Nanobody substitutions against a Marivita BppU N-terminal domain-containing protein

A loop tyrosine, offering both its backbone and its side chain to a binder, is the most distinctive residue of this site on the BppU N-terminal domain-containing protein from Marivita. Around it lie charged residues, a hydrophobic patch and the edge of a strand. All structures and binding effects here were computed rather than measured, and they may be mistaken.

Target sequence: MKQNDTGPALAVTLIDIDPFGGEAVVDLKSGSTVVFNMRLRGSQVKKVDRAASVITNSALGEVEYRWSASDTDTPGRYEGEFEVTFADGAVLTYPREGYIPIPIGDDIG

Starting nanobody (VHH): QVQLQESGGGLVQPGGSLRLSCAASGSLSSGTSVGWYRQPPGKQREWVATIASAGVLVYADSVKGRFAISRDNAKNTVYLQMNDLKPEDTAVYYCNAEDDDFESWGQGTQVTVSS

Predicted structure:
């Protein structure tokens, strides 16, 4: 995506890996909330800090983060994650390891 | 050093399907993200889909509902299932794997959608 873009939204499907290596969508059920975090690679400062996100299909683990202009105003290689708070109070971060790669405005390649 | 090799490209009619494979030469850690990119003739490479660290799937708007990315850890392979193919899907398709320690690209596989 390019610097200062606010569209399209970051629309994702959250998945879990079962013990046998199969993939399954995360059923968010009712009552869950989701936030988005993002930071520049190598930085300890969050560019986006626990920003509210939208659950677009709870049974299929579909969520999206809708960009603000300040989220994308600085080029770089960013790392993102979603944090789900379930109705029972459990908190899980997706992806469970690693990050979502988010390149912004890098036009030198 | 992980090396990637794409396969499964070819010639297909509009509305057809293809399944691309991205095979890794070694184990991909659970923290490694794999993405598919494509370069249409005469255009810049564009992002298609990502499976981020085996926990997040994300698609470009132009392919949502038609393409599905999946990962088979036992085979160290990531797939791109492409359905309802259109002439504008014609491109060289590349896979990319990255984490904190490395980034690797495959050599690409040609997909041609023509009537």
């Amino acid at each position: 995506m390019k610097q200062n873009d606010t569209g399209p939204a970051l629309a994702v499907t959250l998945i879990d890996i079962d013990p046998f290596g199969g993939e399954a969508v995360v059923d968010l059920k009712s009552g869950s909330t989701v936030v988005f975090n993002m930071r520049l690679r190598g930085s300890q400062v969050k560019k986006v800090d626990r920003a509210a996100s939208v659950i677009t299909n709870s049974a299929l683990g579909e969520v999206e983060y809708r960009w603000s202009a300040s989220d994308t105003d600085t080029p770089g290689r960013y790392e993102g994650e979603f944090e789900v708070t379930f109705a029972d109070g459990a908190v899980l971060t997706y992806p469970r390891e690693g990050y979502i790669p988010i390149p912004i405005g890098d036009d030198i390649g | 050093q992980v090396q990637l090799q794409e396969s499964g490209g070819g010639l297909v009619q509009p509305g057809g399907s293809l399944r691309l494979s991205c095979a890794a030469s070694g184990s991909l850690s659970s923290g490694t993200s794999v993405g598919w990119y494509r370069q249409p003739p005469g255009k810049q490479r564009e992002w298609v889909a990502t499976i981020a660290s085996a926990g997040v799937l994300v698609y470009a708007d132009s392919v949502k509902g038609r393409f599905a990315i999946s990962r088979d850890n036992a085979k160290n392979t990531v797939y791109l299932q492409m359905n309802d193919l259109k002439p504008e899907d014609t491109a060289v398709y590349y896979c990319n794997a990255e984490d904190d320690d490395f980034e690797s690209w495959g050599q690409g596989t040609q997909v041609t959608v023509s009537s």

Residues are numbered sequentially along each chain, not by an antibody scheme. In the starting model, the binder's CDR2 ran along the target strand, with G55 and L57 making backbone hydrogen bonds to target I15 and T13. Binder S33 in CDR1 and E98 in CDR3 hydrogen bonded to the tyrosine, target Y99. Every substitution was in the binder, and each design was compared with the template, meaning the best design up to that point.

Design 1. L57Y+D99W was expected to be a much weaker binder than the starting template. In CDR2, L57 had paired its backbone with target T13 and rested its side chain on target I15, while D99 in CDR3 only grazed target Y99. The variant could not be placed reliably. Either large ring may have been hard to accommodate, and their effects could not be separated.

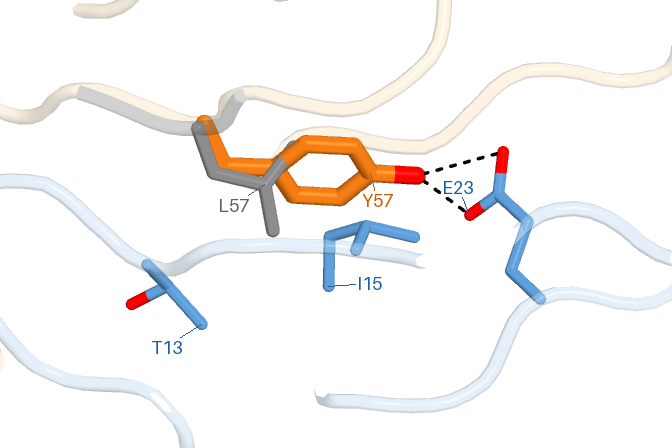
L57Y is shown near target T13, I15 and E23, with the old side chain gray, the new one orange and target residues blue. Throughout, dashed lines are the polar contacts of just the one model drawn; some don't hold up in repeat predictions, and the text doesn't count them.

Design 2. With S30H+D100L, computed binding went down. In CDR1, S30 had hydrogen bonded to target E97, whereas histidine merely lay against it. In CDR3, leucine removed the like-charge pairing of D100 with target E79 and touched target Y99. That exchange looked helpful chemically, so the lost hydrogen bond was a plausible cost, though neither substitution was tested alone.

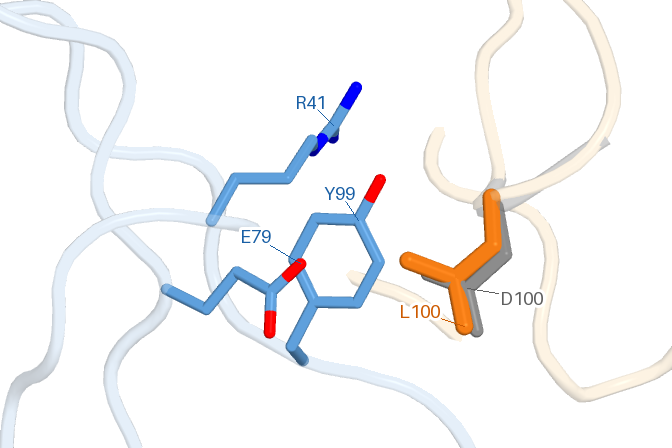
D100L is shown with target R41, E79 and Y99.

Design 3. G55P+Y59F was predicted to diminish binding sharply. Both positions were in CDR2, where G55 had paired with the backbone of target I15 and Y59 had only brushed target A11. No dependable model of the complex emerged. Proline lacks an amide hydrogen and restricts the backbone, so it may have disrupted the strand pairing, but the loss of the tyrosine hydroxyl could also have mattered.

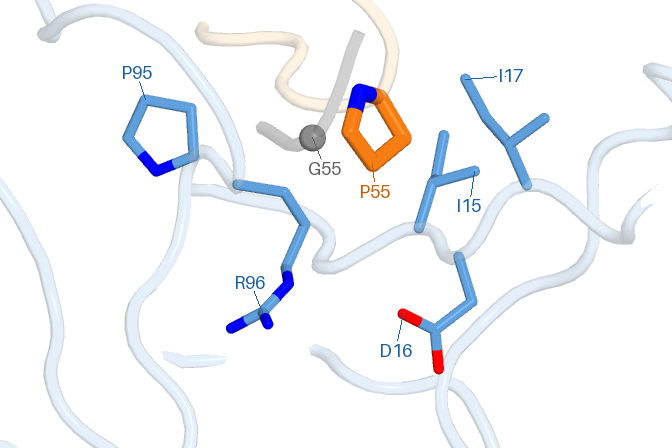
G55P is shown with target I15, D16, I17, P95 and R96.

Design 4. E98W alone sent computed binding far down. This CDR3 glutamate had formed salt bridges with target R41 and R77, hydrogen bonded to target Y99 and lain against target P101. With tryptophan, the binder's position became uncertain. A bulky neutral ring probably made a poor replacement for a carboxylate between arginines.

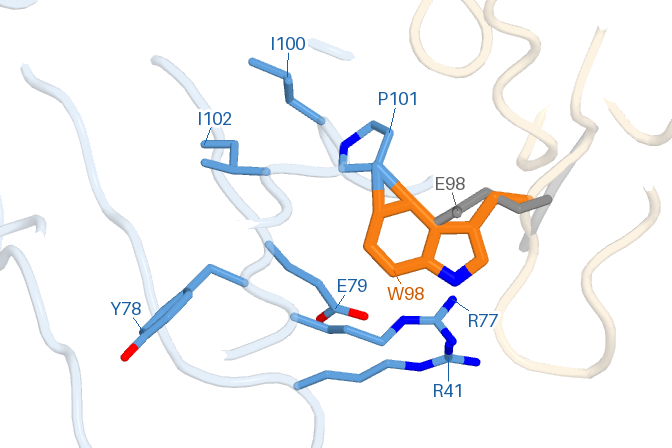
E98W is shown with target R41, R77, Y78, E79, I100, P101 and I102.

Design 5. A52I+S53L, in CDR2, was expected to be a weaker binder. Isoleucine extended the contact of A52 from target I100 to P95 and P101 as well. Leucine, however, gave up the contact of S53 with target P95 and its hydrogen bonds to the backbone of target E97 and Y99, and only skimmed target I17. Binder A54 gained a backbone bond to target R96 and contact with E97, but binder S33 and E98 lost their hydrogen bonds to target Y99, and E98 left target P101. The added bulk seemed to have shifted the binder against the target loop.

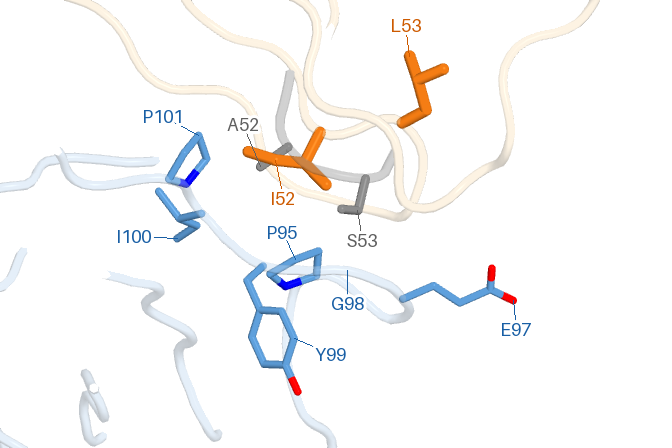
A52I+S53L is shown with target P95, E97, G98, Y99, I100 and P101.

Design 6. For V56F+L57Y, the predicted loss of binding was large. V56 in CDR2 had nestled among target V12, Y94, P95 and I100, next to the strand pairing made by L57. The variant had no trustworthy placement. Phenylalanine may have overfilled the valine's niche, but L57Y, also present in design 1, was an equally possible cause.

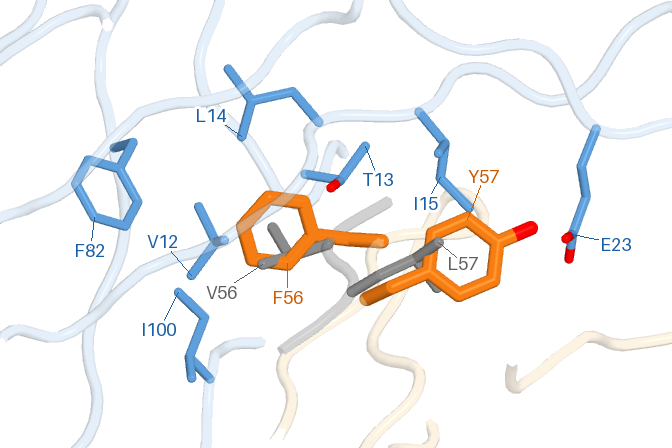
V56F+L57Y is laid onto the earlier design's pose, with target V12, T13, L14, I15, E23, F82 and I100.

Design 7. Computed binding dropped steeply with Y59R+E98Y. The CDR2 substitution put a positive charge where there had been only slight contact with target A11, and the CDR3 substitution removed the carboxylate that paired with target R41 and R77. The complex could not be modelled with confidence. The missing salt bridges likely contributed, although the share due to Y59R was unknown.

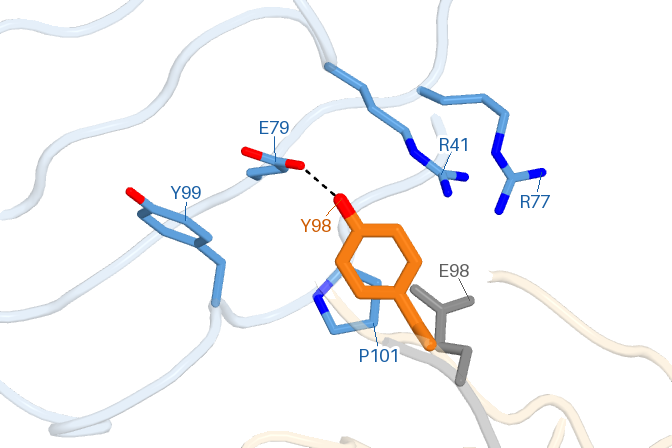
E98Y is shown with target R41, R77, E79, Y99 and P101.

Design 8. V56N was expected to be a far weaker binder. Asparagine is close to valine in size, but it brought a polar amide to the CDR2 position enclosed by target V12, Y94, P95 and I100. No reliable pose was found. Burying an amide without hydrogen-bond partners is costly, so this single substitution suggested that the niche needed a nonpolar occupant.

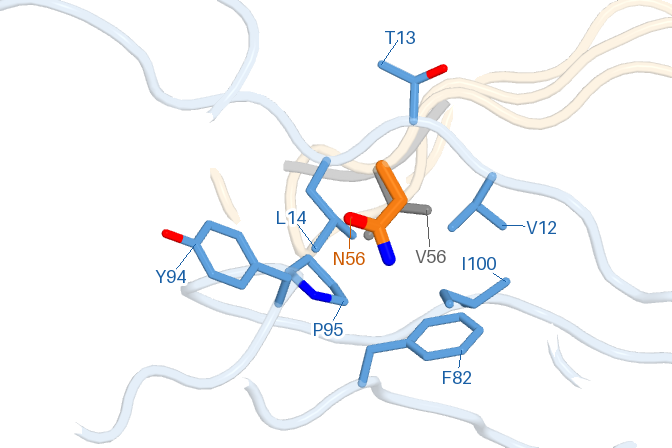
V56N is laid onto the earlier design's pose, with target V12, T13, L14, F82, Y94, P95 and I100.

Design 9. S33D+E98N was predicted to diminish binding greatly. S33 in CDR1 had hydrogen bonded to the backbone of target Y99 and touched target P101. Aspartate lacks serine's donor hydroxyl, and asparagine in CDR3 lacks the charge and reach that E98 offered target R41 and R77. The binder's placement was again unresolved, and either change could have been responsible.

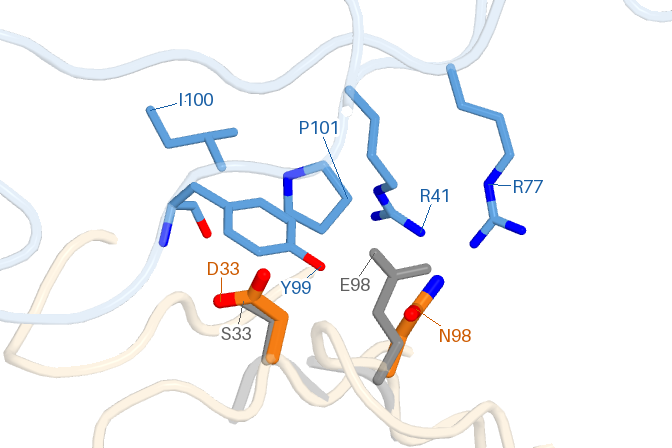
S33D+E98N is laid onto the earlier design's pose, with target R41, R77, Y99, I100 and P101.

Design 10. With A54R+D99N, computed binding went up. Arginine in CDR2 kept the contact that alanine had made with target I17. In CDR3, N99 hydrogen bonded through its backbone to target Y99, which D99 had hardly reached. In the framework, binder W47 gained contact with target M1 and D5, while binder D61 left target P8. Making the binder less negative may have suited a site bordered by acidic residues, but neither substitution could be credited alone. This design became the template.

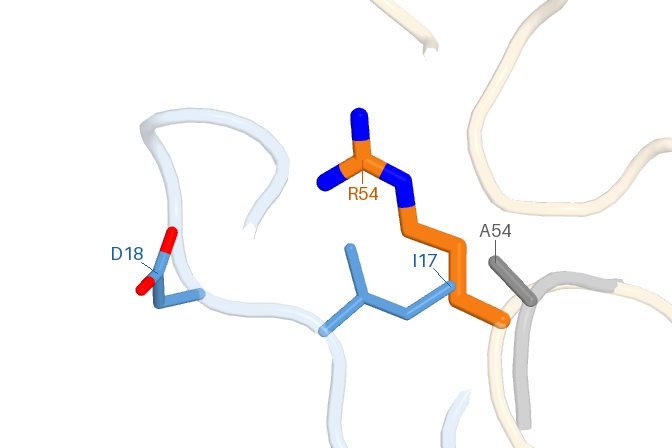
A54R is shown with target I17 and D18.

Design 11. S53G was predicted to boost binding greatly. Serine in CDR2 had leaned on target P95 and hydrogen bonded to the backbone of target E97 and Y99, and glycine made only faint contact with them. Its neighbor R54, however, gained backbone-to-backbone hydrogen bonds with target R96 and E97 and settled against E97. Framework contacts from binder Q44 and W47 to target M1, K2 and D5 were lost. Removing the side chain probably gave CDR2 the room or flexibility to meet the target loop directly. S53G was carried forward with A54R+D99N as the new template.

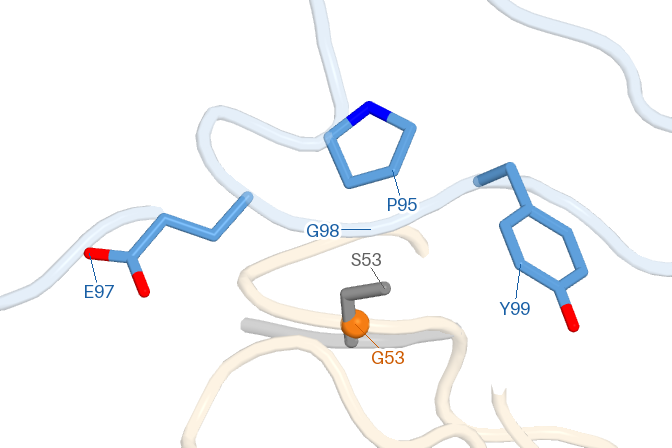
S53G is shown with target P95, E97, G98 and Y99.

Design 12. S30D was expected to be a weaker binder than the new template. A CDR1 hydrogen bond to target E97 gave way to a carboxylate pressed against the same acidic residue. Binder R54 lost its backbone bonds to target R96 and E97 and its contact with E97, forming a salt bridge with target E23 instead. Charge repulsion probably unsettled this part of the interface.

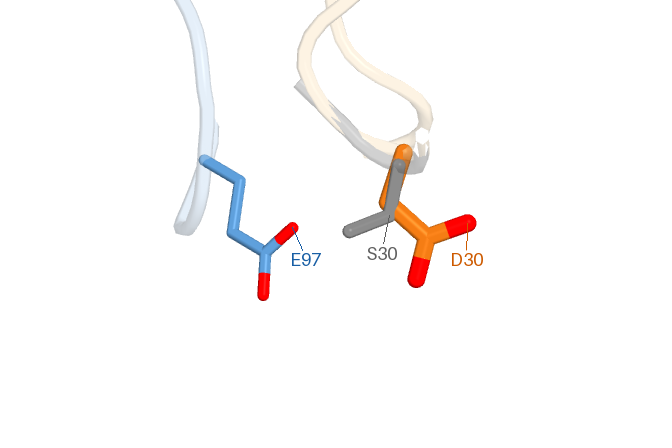
S30D is shown with target E97.

Design 13. E98Y, this time alone, brought computed binding down. Tyrosine kept the CDR3 contact with target P101 but lost the salt bridges to target R41 and R77 and the hydrogen bond to target Y99. Nonpolar contact apparently could not replace the charge pairing. The decline was smaller than in design 7, which had included Y59R and used an earlier template.

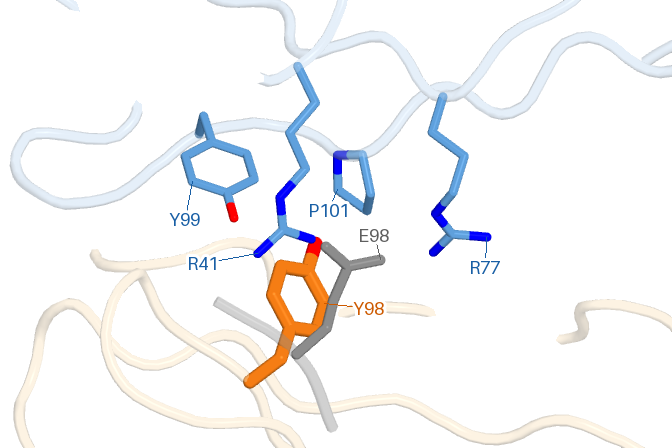
E98Y is shown with target R41, R77, Y99 and P101.

Design 14. G55K left computed binding about level. Lysine preserved the CDR2 backbone bond to target I15 and added side-chain contact with target I15 and E23, including a salt bridge to E23. Binder V56 also reached target L14. The contacts did not explain the lack of gain, but the position evidently had room for a side chain. The template kept its glycine.

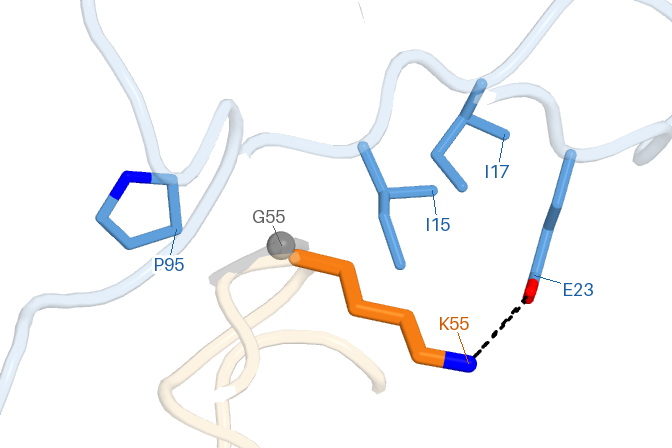
G55K is shown with target I15, I17, E23 and P95.

Design 15. N99Y+D100Q, in CDR3, was expected to bind about as well as the template. Binder N99, by then only lightly touching target R41 and Y99, became a tyrosine that lay against target Y99. Glutamine removed the like charge near target E79 and hydrogen bonded through its backbone to target R41 and Y99. Binder E103, however, lost its salt bridge to target R77. Gains and losses may have cancelled, and neither substitution was kept.

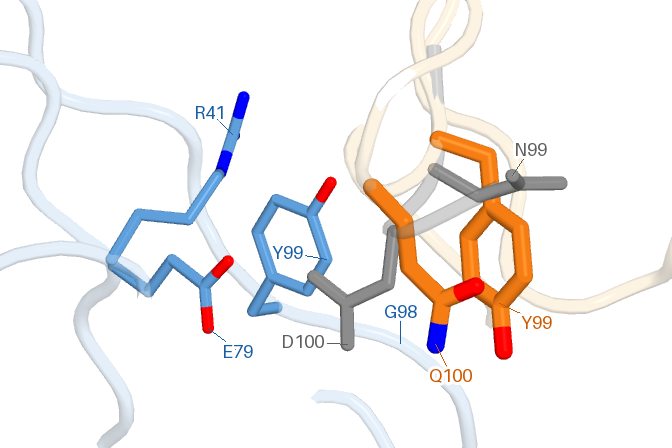
N99Y+D100Q is shown with target R41, E79, G98 and Y99.

Design 16. Computed binding fell heavily with G31Q+A52L. G31 in CDR1 had just skirted target E97, G98 and Y99, and A52 in CDR2 had sat against target I100. The variant yielded no credible pose. Both substitutions enlarged small residues facing the target, so crowding was a likely reason, as in design 5, though it could not be assigned to either position.

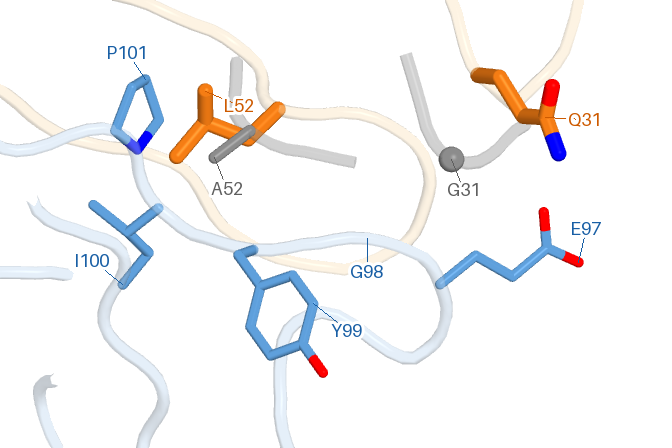
G31Q+A52L is shown with target E97, G98, Y99, I100 and P101.

The best design overall was design 11, carrying S53G+A54R+D99N. It was expected to be a much stronger binder than the start, and its interface was modelled with confidence.

Final sequence: QVQLQESGGGLVQPGGSLRLSCAASGSLSSGTSVGWYRQPPGKQREWVATIAGRGVLVYADSVKGRFAISRDNAKNTVYLQMNDLKPEDTAVYYCNAENDDFESWGQGTQVTVSS

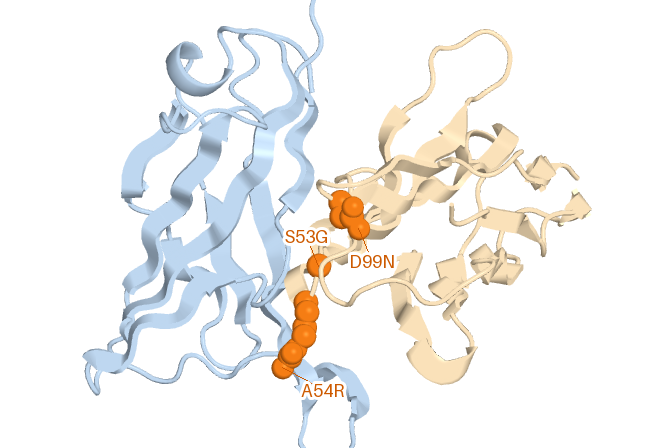
The whole final complex is shown with the target pale blue, the binder pale orange and the side chains that differ from the start as orange spheres.

The predictions favored a binder whose CDR2 backbone followed the target closely, pairing positions 55 and 57 with target I15 and T13, and position 54 with target R96 and E97. Glycine at binder 53 gave the largest predicted gain. Arginine at 54 formed a salt bridge with target E97 in the final model, although its benefit was never separated from that of D99N. The main side-chain needs were a compact nonpolar residue at binder 56, among target V12, Y94, P95 and I100, and a glutamate at binder 98 for target R41 and R77. Small hydrogen-bonding serines at binder 30 and 33 suited target E97 and the Y99 backbone.

The models argued against a polar residue at binder 56, an aromatic ring at 98 and a negative charge at 30. On the weaker evidence of paired substitutions, they also disfavored bulk at 31, 52 and 53, proline at 55 and tyrosine at 57. Lysine at 55 and the pair N99Y+D100Q were tolerated, but their extra contacts brought no predicted gain in binding.